Editing a minibinder against a DNA transformation protein

The target is a DNA transformation protein from Gammaproteobacteria, possibly just one domain of it.

Target sequence: MLHSLNEVDFTERVLQLIPGADRVQLRRMFGGVGLFEHNAMFAIAVNDQLYLKADATTRTEFERRGLERFHYDTNDQSLTLDFYHAPAEVFRHNRDMALWVNRARAAAFRGKTNAANH

Starting binder sequence: SLKKLLKELLKPIKEAKNNEEAANFFEKFLKKLKIKLKKKEKKGDGEAKTIKIILKPLKQLYKYFKKGEASIPLLIDILEEIIESVED

The predicted pose of the binder on its target:
């Protein structure tokens, strides 16, 4: 099974589960598929895993659950993006997918409105 | 530092008045990174590895932009994500 074929199938499954999927634009980025809305990436689908945008306001929610941060990796792994593995319940309950995706959207939007990079 | 250089290179793109101006600045951005990569590789500098890693998504982003498949705000969003991931 080709790696890229799995990512396309998985991304379409994610779109079936998220609210407002018609507003989402897909672009290949960071070794997977980036999910974009309002010119901001709020999620990355790669290797059958969903990673959600976090920021200072939301990062603790991911860390408390032991969810791993996304690494855009080559042999030397030097790029750690501010995206975290989605909790498993997002695939089991529509309410949980909506909650966590909307958190990611809000984090992505706050990043766009913050002129200072701190 | 590399992060500081990338932020300085991003500024003209943020201030671009149109797609042509942004494309020109982004092309210069990529050229400066490629030159810096060559210099760092000659010195055995560890920053060369970081530059190699970011060039791949940057080139892909440039392709999308040239094809009209990315807007300037999208360009800036991805550039900022990459820059913030680079350590100082």

All structures here were predicted, and every verdict on binding was computed from those models rather than measured.

1. The first mutant carried P57I, in the binder's third helix, where the proline rested against the target's F30 and Y72. It ranked worse than the starting design, which remained the working design. Isoleucine touched the same rings, but binder Q60 and E81 loosened their contacts with target R28 and D82. The bulkier side chain may have shifted how the helices sat.

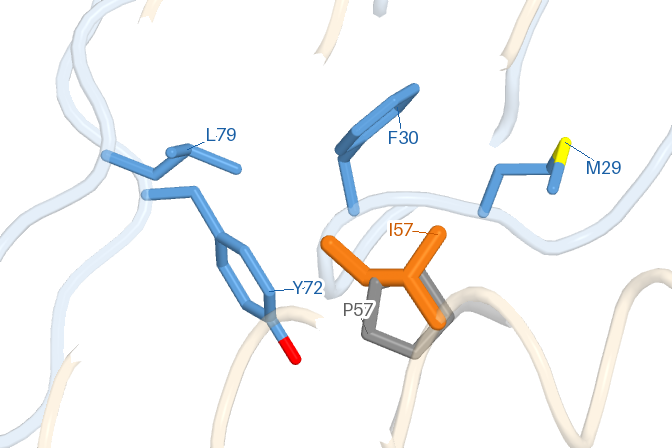
P57I beside target M29, F30, Y72 and L79, with the old side chain in gray, the new one in orange and target residues in blue. Each close-up shows one of several predicted models, with close polar atoms joined by dashes; some don't hold up in repeat predictions, and the text doesn't count them.

2. Q60E and Y64F were made together in helix 3. Both original residues hydrogen-bonded to the backbone of target R28, and the tyrosine also lay against target R27 and M29. The pair was expected to hurt badly, and no reliable complex emerged. Glutamate lacks glutamine's donor group and phenylalanine lacks the hydroxyl, so lost backbone bonds were a plausible cause, though neither edit could be singled out.

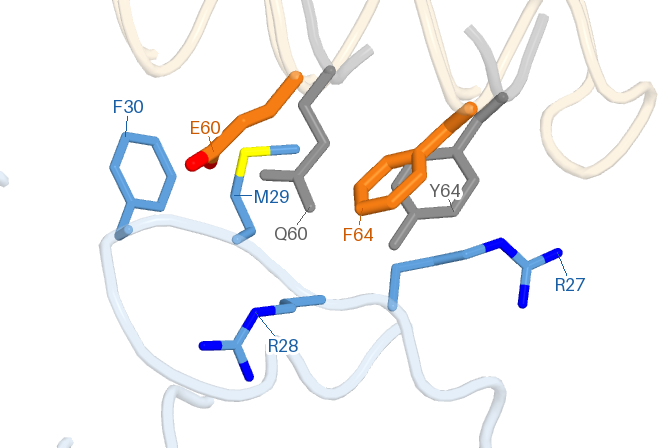
Q60E and Y64F with target R27, R28, M29 and F30.

3. L74E changed a helix 4 leucine that leaned on the target's F36 and N39. This mutant ranked better and became the working design. Glutamate preserved those contacts and added a salt bridge to target R27, although binder Y64 drew away from target M29. Its methylene groups probably stood in for leucine while its carboxylate reached a positive charge that leucine could not use.

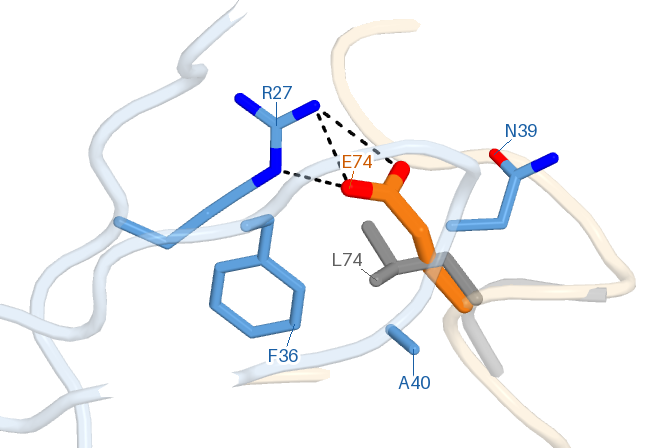
L74E with target R27, F36, N39 and A40.

4. S85H replaced a serine near the end of helix 4 that touched target L79. The edit was expected to hurt and was dropped. Histidine hydrogen-bonded to target R69 and met target T80, L81 and D82, yet neither it nor binder I54 still touched target L79. The new contacts may have been a poor trade for covering that hydrophobic side chain.

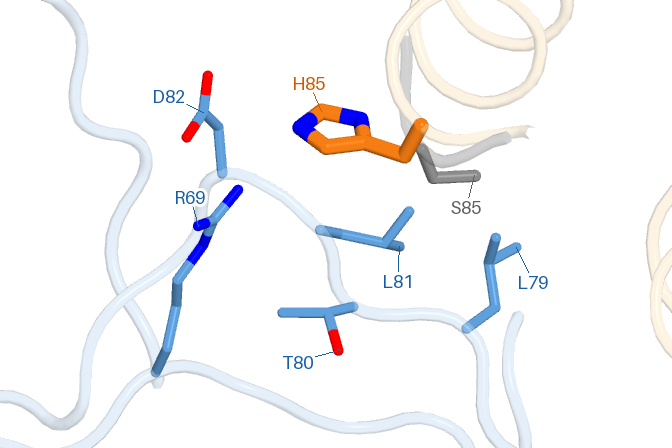
S85H with target R69, L79, T80, L81 and D82.

5. This mutant combined K49L and E74D. The helix 3 lysine had paired with target D76 and touched target Q77, while the glutamate bridged to target R27 and lay against F36 and N39. Together the edits ranked worse. L49 could not form the salt bridge, and the shorter D74 kept its own but no longer reached target F36. Either loss could have mattered.

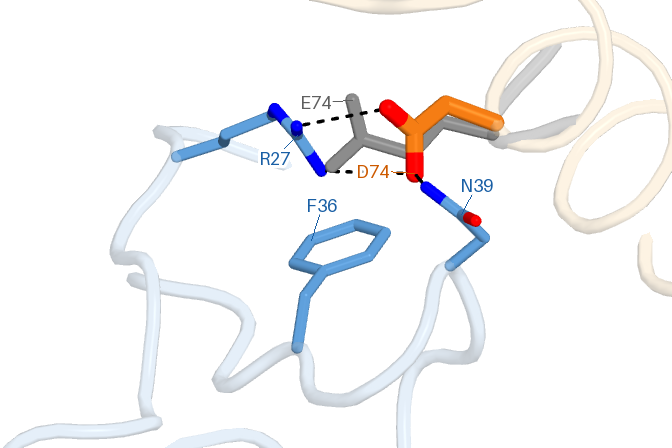
E74D with target R27, F36 and N39.

6. D77E lengthened a helix 4 aspartate that sat against target A40 and hydrogen-bonded to the backbone of target M41. It ranked far worse than the working design. Glutamate stayed by A40 but lost the hydrogen bond, and binder I53 and I78 parted from target T74 and M41, respectively. With the charge unchanged, the likely problem was an extra methylene that misplaced the carboxylate.

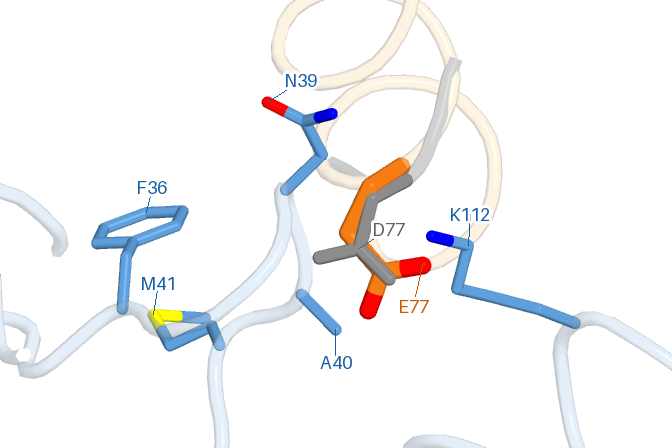
D77E with target F36, N39, A40, M41 and K112.

7. I53Q altered a helix 3 isoleucine nestled among the target's Y72, T74, Q77, S78 and L79. It was expected to make little difference, and the working design stayed as it was. However, the binder docked differently, with the glutamine making no lasting target contact. The tie therefore compared different arrangements and did not show that a polar residue suited the original site.

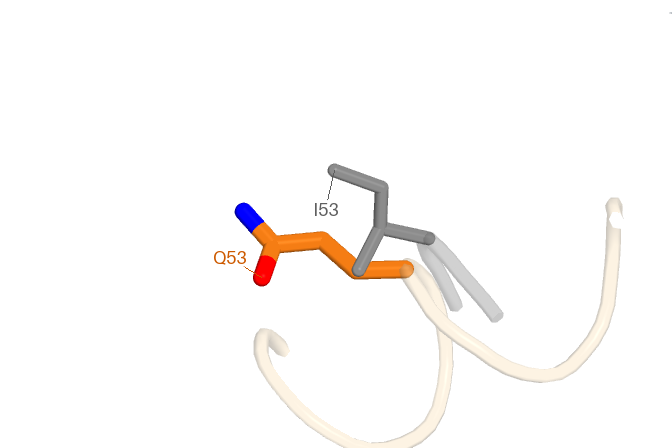
I53Q, with the earlier binder superimposed on the mutant's pose and no target residue near enough to draw.

8. I53P put proline in place of the same isoleucine, which touched target Y72, T74 and Q77 through L79. This one ranked worse. The binder again took another pose, leaving position 53 without a consistent partner. Isoleucine may have helped hold the original docking, and proline could also have strained the helix because it has no backbone NH.

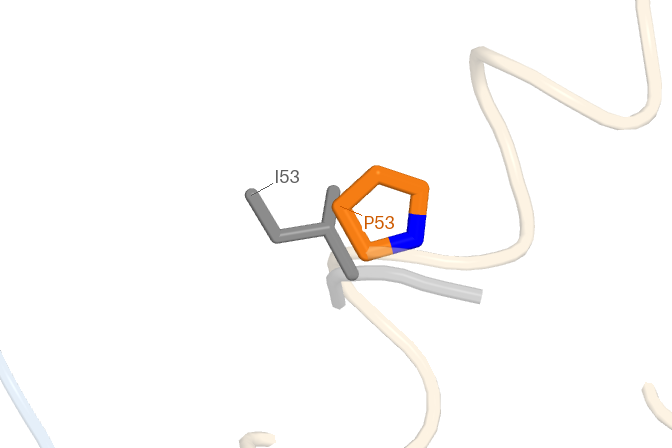
I53P, with the earlier binder superimposed on the mutant's pose and no target residue near enough to draw.

9. I53A was paired with Y64R. The isoleucine covered the target patch around Y72 and L79, and the tyrosine touched target R27 and bonded to the R28 backbone. The combination was expected to hurt severely, and the model gave no trustworthy placement. Alanine removed hydrophobic bulk, while arginine brought positive charge toward the target's own arginines. Either or both could have been responsible.

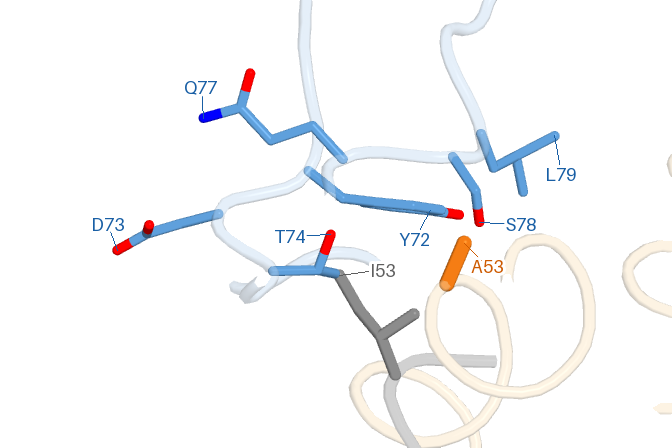
I53A with target Y72, D73, T74, Q77, S78 and L79.

10. P57A revisited the binder proline that lay against target F30 and Y72. The mutant ranked worse and was set aside. Alanine only grazed those rings, although binder I82 picked up target L79. Since the larger isoleucine had also fared worse, proline's compact ring, or the shape it gave the helix, seemed to suit this spot.

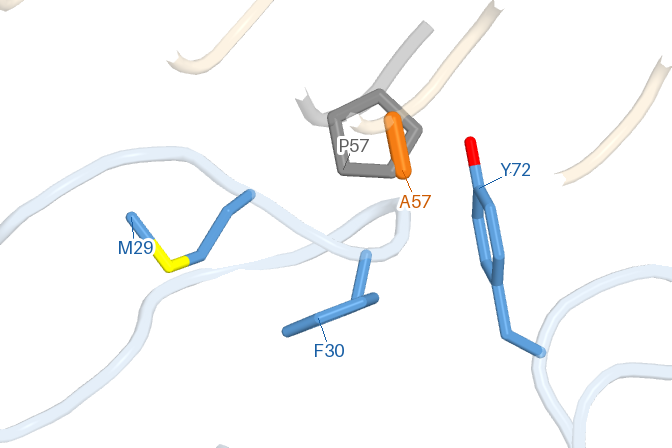
P57A with target M29, F30 and Y72.

11. S71N changed a serine in the loop between binder helices 3 and 4 that hydrogen-bonded to target N39. The edit was expected to hurt, so serine stayed. Asparagine also bonded to N39, and the contacts offered no explanation for the result.

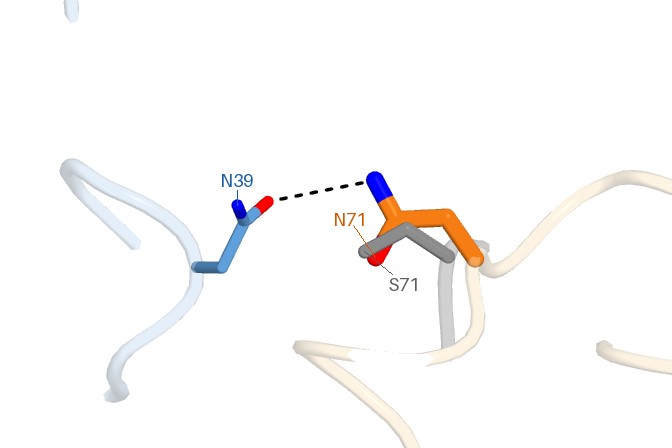
S71N with target N39.

12. K14F and K56W swapped lysines in helices 1 and 3 for aromatic residues. The lysines had only brushed target A115 and Y72, respectively. This mutant ranked far worse, with no dependable docking to inspect. The rings may have crowded the interface or disturbed the binder itself, but the faint original contacts did not reveal which edit mattered.

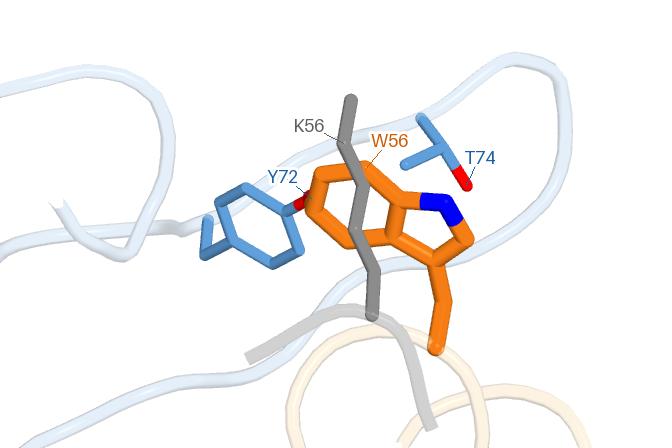
K56W with target Y72 and T74.

13. Y64Q replaced the binder tyrosine that lay along target R27 and hydrogen-bonded to the R28 backbone. It ranked worse. Glutamine maintained the hydrogen bond but gave up R27, and binder I78 lost touch with target M41. Tyrosine probably contributed a broad ring surface as well as a polar tip, which would also fit the earlier mutants containing Y64F and Y64R.

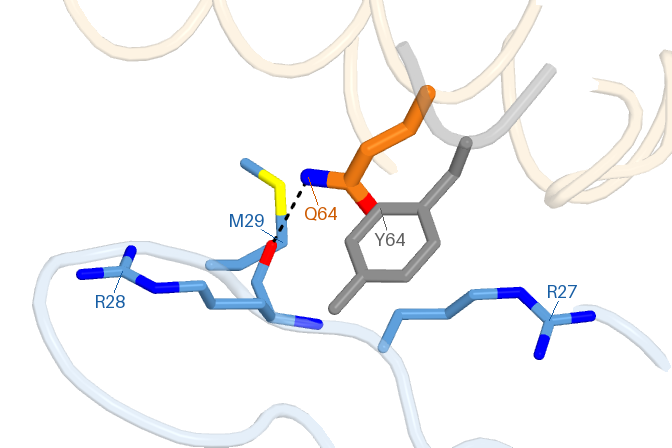
Y64Q with target R27, R28 and M29.

14. E74D was then made alone, shortening the glutamate that paired with target R27 and touched F36 and N39. On its own it was expected to hurt greatly, and no credible complex was obtained. Aspartate was probably too short to serve both the arginine and the aromatic ring, as in mutant 5. It was unclear why that mutant, which also had K49L, had suffered less.

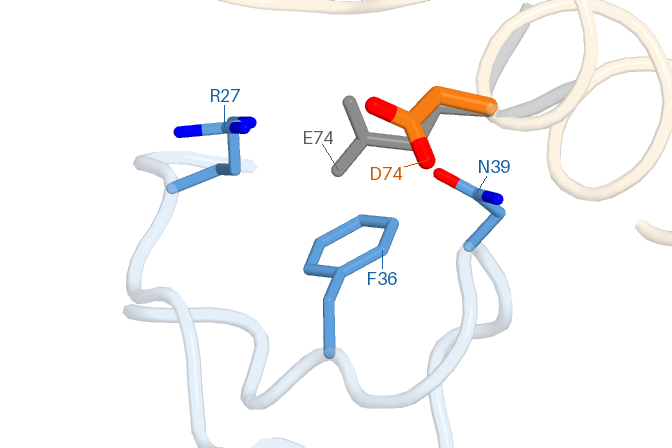
E74D, superimposed on the earlier design's pose, with target R27, F36 and N39.

15. D77N removed the charge from the binder aspartate that touched target A40 and bonded to the M41 backbone. The mutant ranked better and took over as the working design. Asparagine retained both interactions, and binder E80 now reached target A115. A neutral amide of the same length could plausibly make the backbone bond at a lower cost of shedding water.

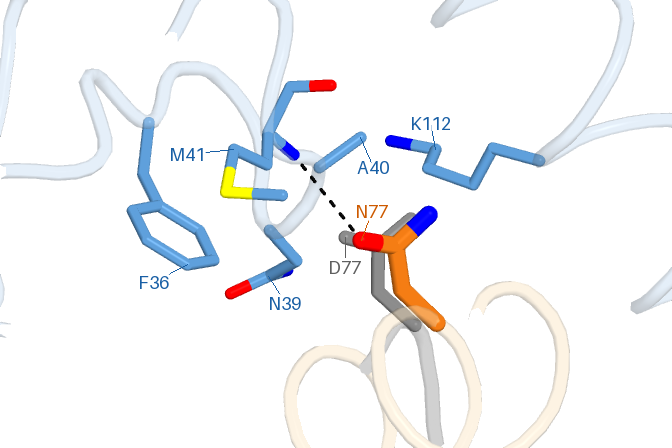
D77N with target F36, N39, A40, M41 and K112.

16. E15D came together with the reversal N77D. The helix 1 glutamate had no persistent target contact, while the asparagine met target A40 and the M41 backbone. The pair ranked worse. D15 stayed clear of the target and D77 made the same contacts as asparagine, but binder E80 left target A115 as E81 bonded to the target D82 backbone. This agreed with the preference for asparagine in mutant 15, though E15D may have contributed.

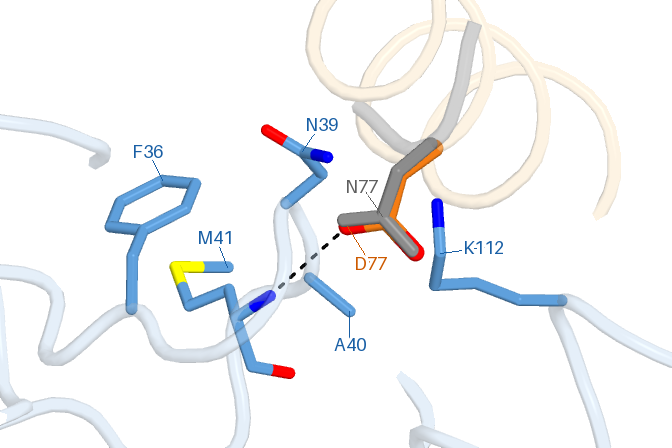
N77D with target F36, N39, A40, M41 and K112.

17. I53P was tried again, now alongside N77, where the isoleucine touched target Y72 through T74 and Q77 through L79. It was expected to hurt here too. Of those partners, proline kept only Q77. Binder K56, P57 and Q60 found new contacts, while K49, I54 and S71 lost old ones. That reshuffling again suggested that isoleucine helped seat helix 3.

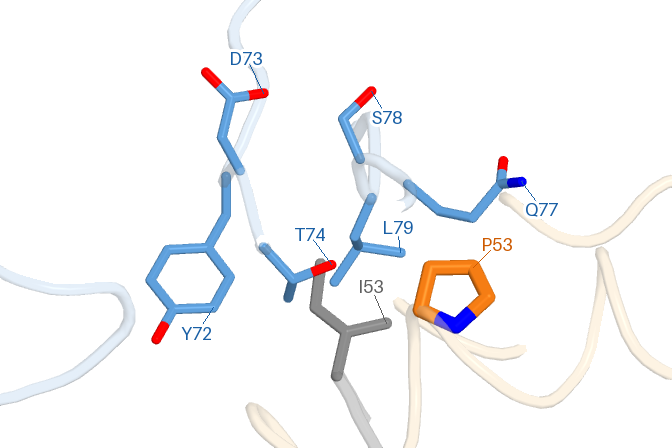
I53P with target Y72, D73, T74, Q77, S78 and L79.

18. A70L and I78V were introduced together. The loop alanine had scarcely reached target R27, and the helix 4 isoleucine sat against target F30, F36 and M41. This mutant ranked far better and became the working design. Leucine lay along R27, while valine kept both phenylalanines and exchanged M41 for M29. Helix 3 contacts shifted too: binder K56, P57 and Y64 gained target T74, L79 and R28, respectively, while I53 and I54 lost some partners. Leucine may have covered the arginine's aliphatic stem and valine may have allowed a snugger fit, but neither was tested alone.

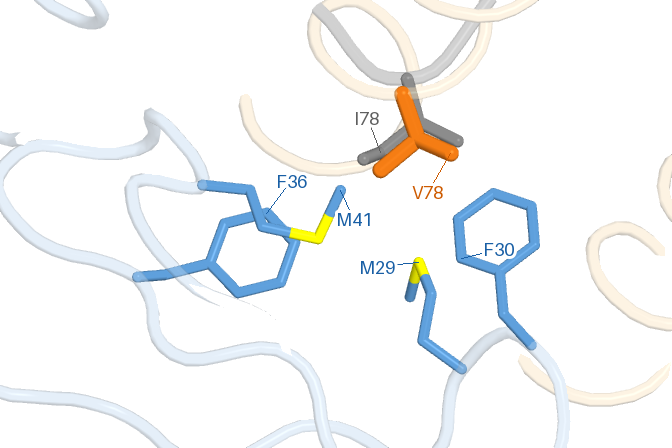
I78V with target M29, F30, F36 and M41.

19. P73Y and N77W enlarged helix 4 residues. The proline touched target N39, and the asparagine met target A40 and bonded to the M41 backbone. The edits were expected to hurt and were not kept. Tyrosine stayed on N39, while tryptophan spread across target A40, M41, K53, F83, A108 and K112, bonding to the A108 backbone instead of M41's. Binder E69 also lost its salt bridge to target R28. The wider contact may not have repaid those losses, though blame could not be assigned to either edit.

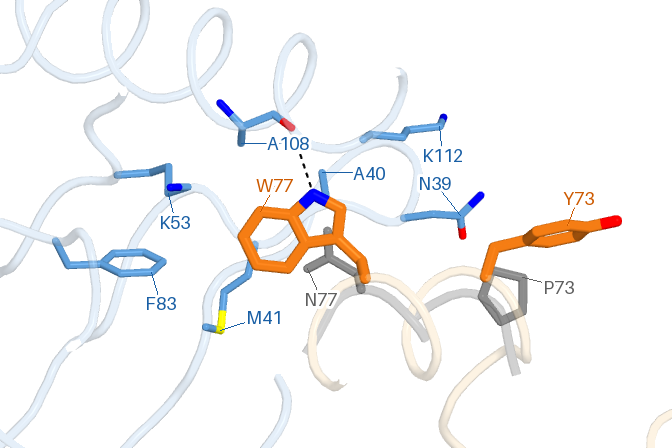
P73Y and N77W with target N39, A40, M41, K53, F83, A108 and K112.

The best design overall was mutant 18, carrying A70L, L74E, D77N and I78V. It ranked far better than the start, and its interface was predicted with confidence.

Final binder sequence: SLKKLLKELLKPIKEAKNNEEAANFFEKFLKKLKIKLKKKEKKGDGEAKTIKIILKPLKQLYKYFKKGELSIPELINVLEEIIESVED

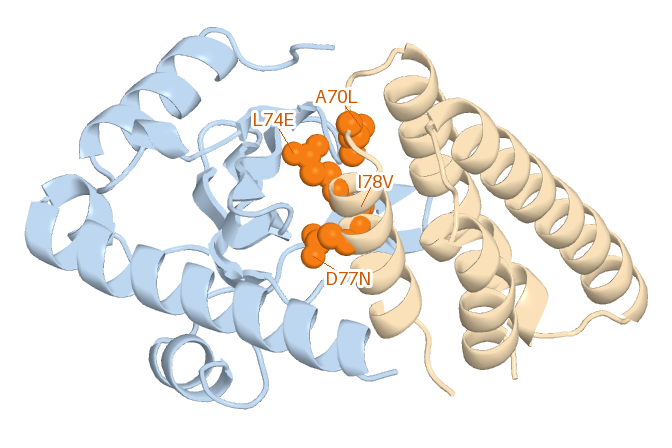
The whole final complex, with the target in pale blue, the binder in pale orange and side chains that differ from the start as orange spheres.

The predictions favored a compact hydrophobic center over the target's M29, F30, F36, Y72 and L79, supplied by binder I53, P57, L61, V78 and I82. Proline did best among the residues tried at 57, and isoleucine at 53 appeared to hold the pose. Around target R27 and R28, the models favored acidic and hydrophobic partners together: a glutamate at binder 74 long enough to reach both R27 and F36, E69 pairing with R28, tyrosine at 64, and leucine at 70, whose benefit was seen only together with V78. Binder 77 was best as a short, neutral amide bonding to the target M41 backbone, with nearby binder E81 pairing with target K53.

The predictions argued against changing side-chain length at binder 74 or 77, even with the charge conserved, and against proline at 53, glutamine at 64 or asparagine at 71. Large rings at the edges also fared poorly, whether histidine at 85 or the paired aromatic edits, even when they touched more of the target.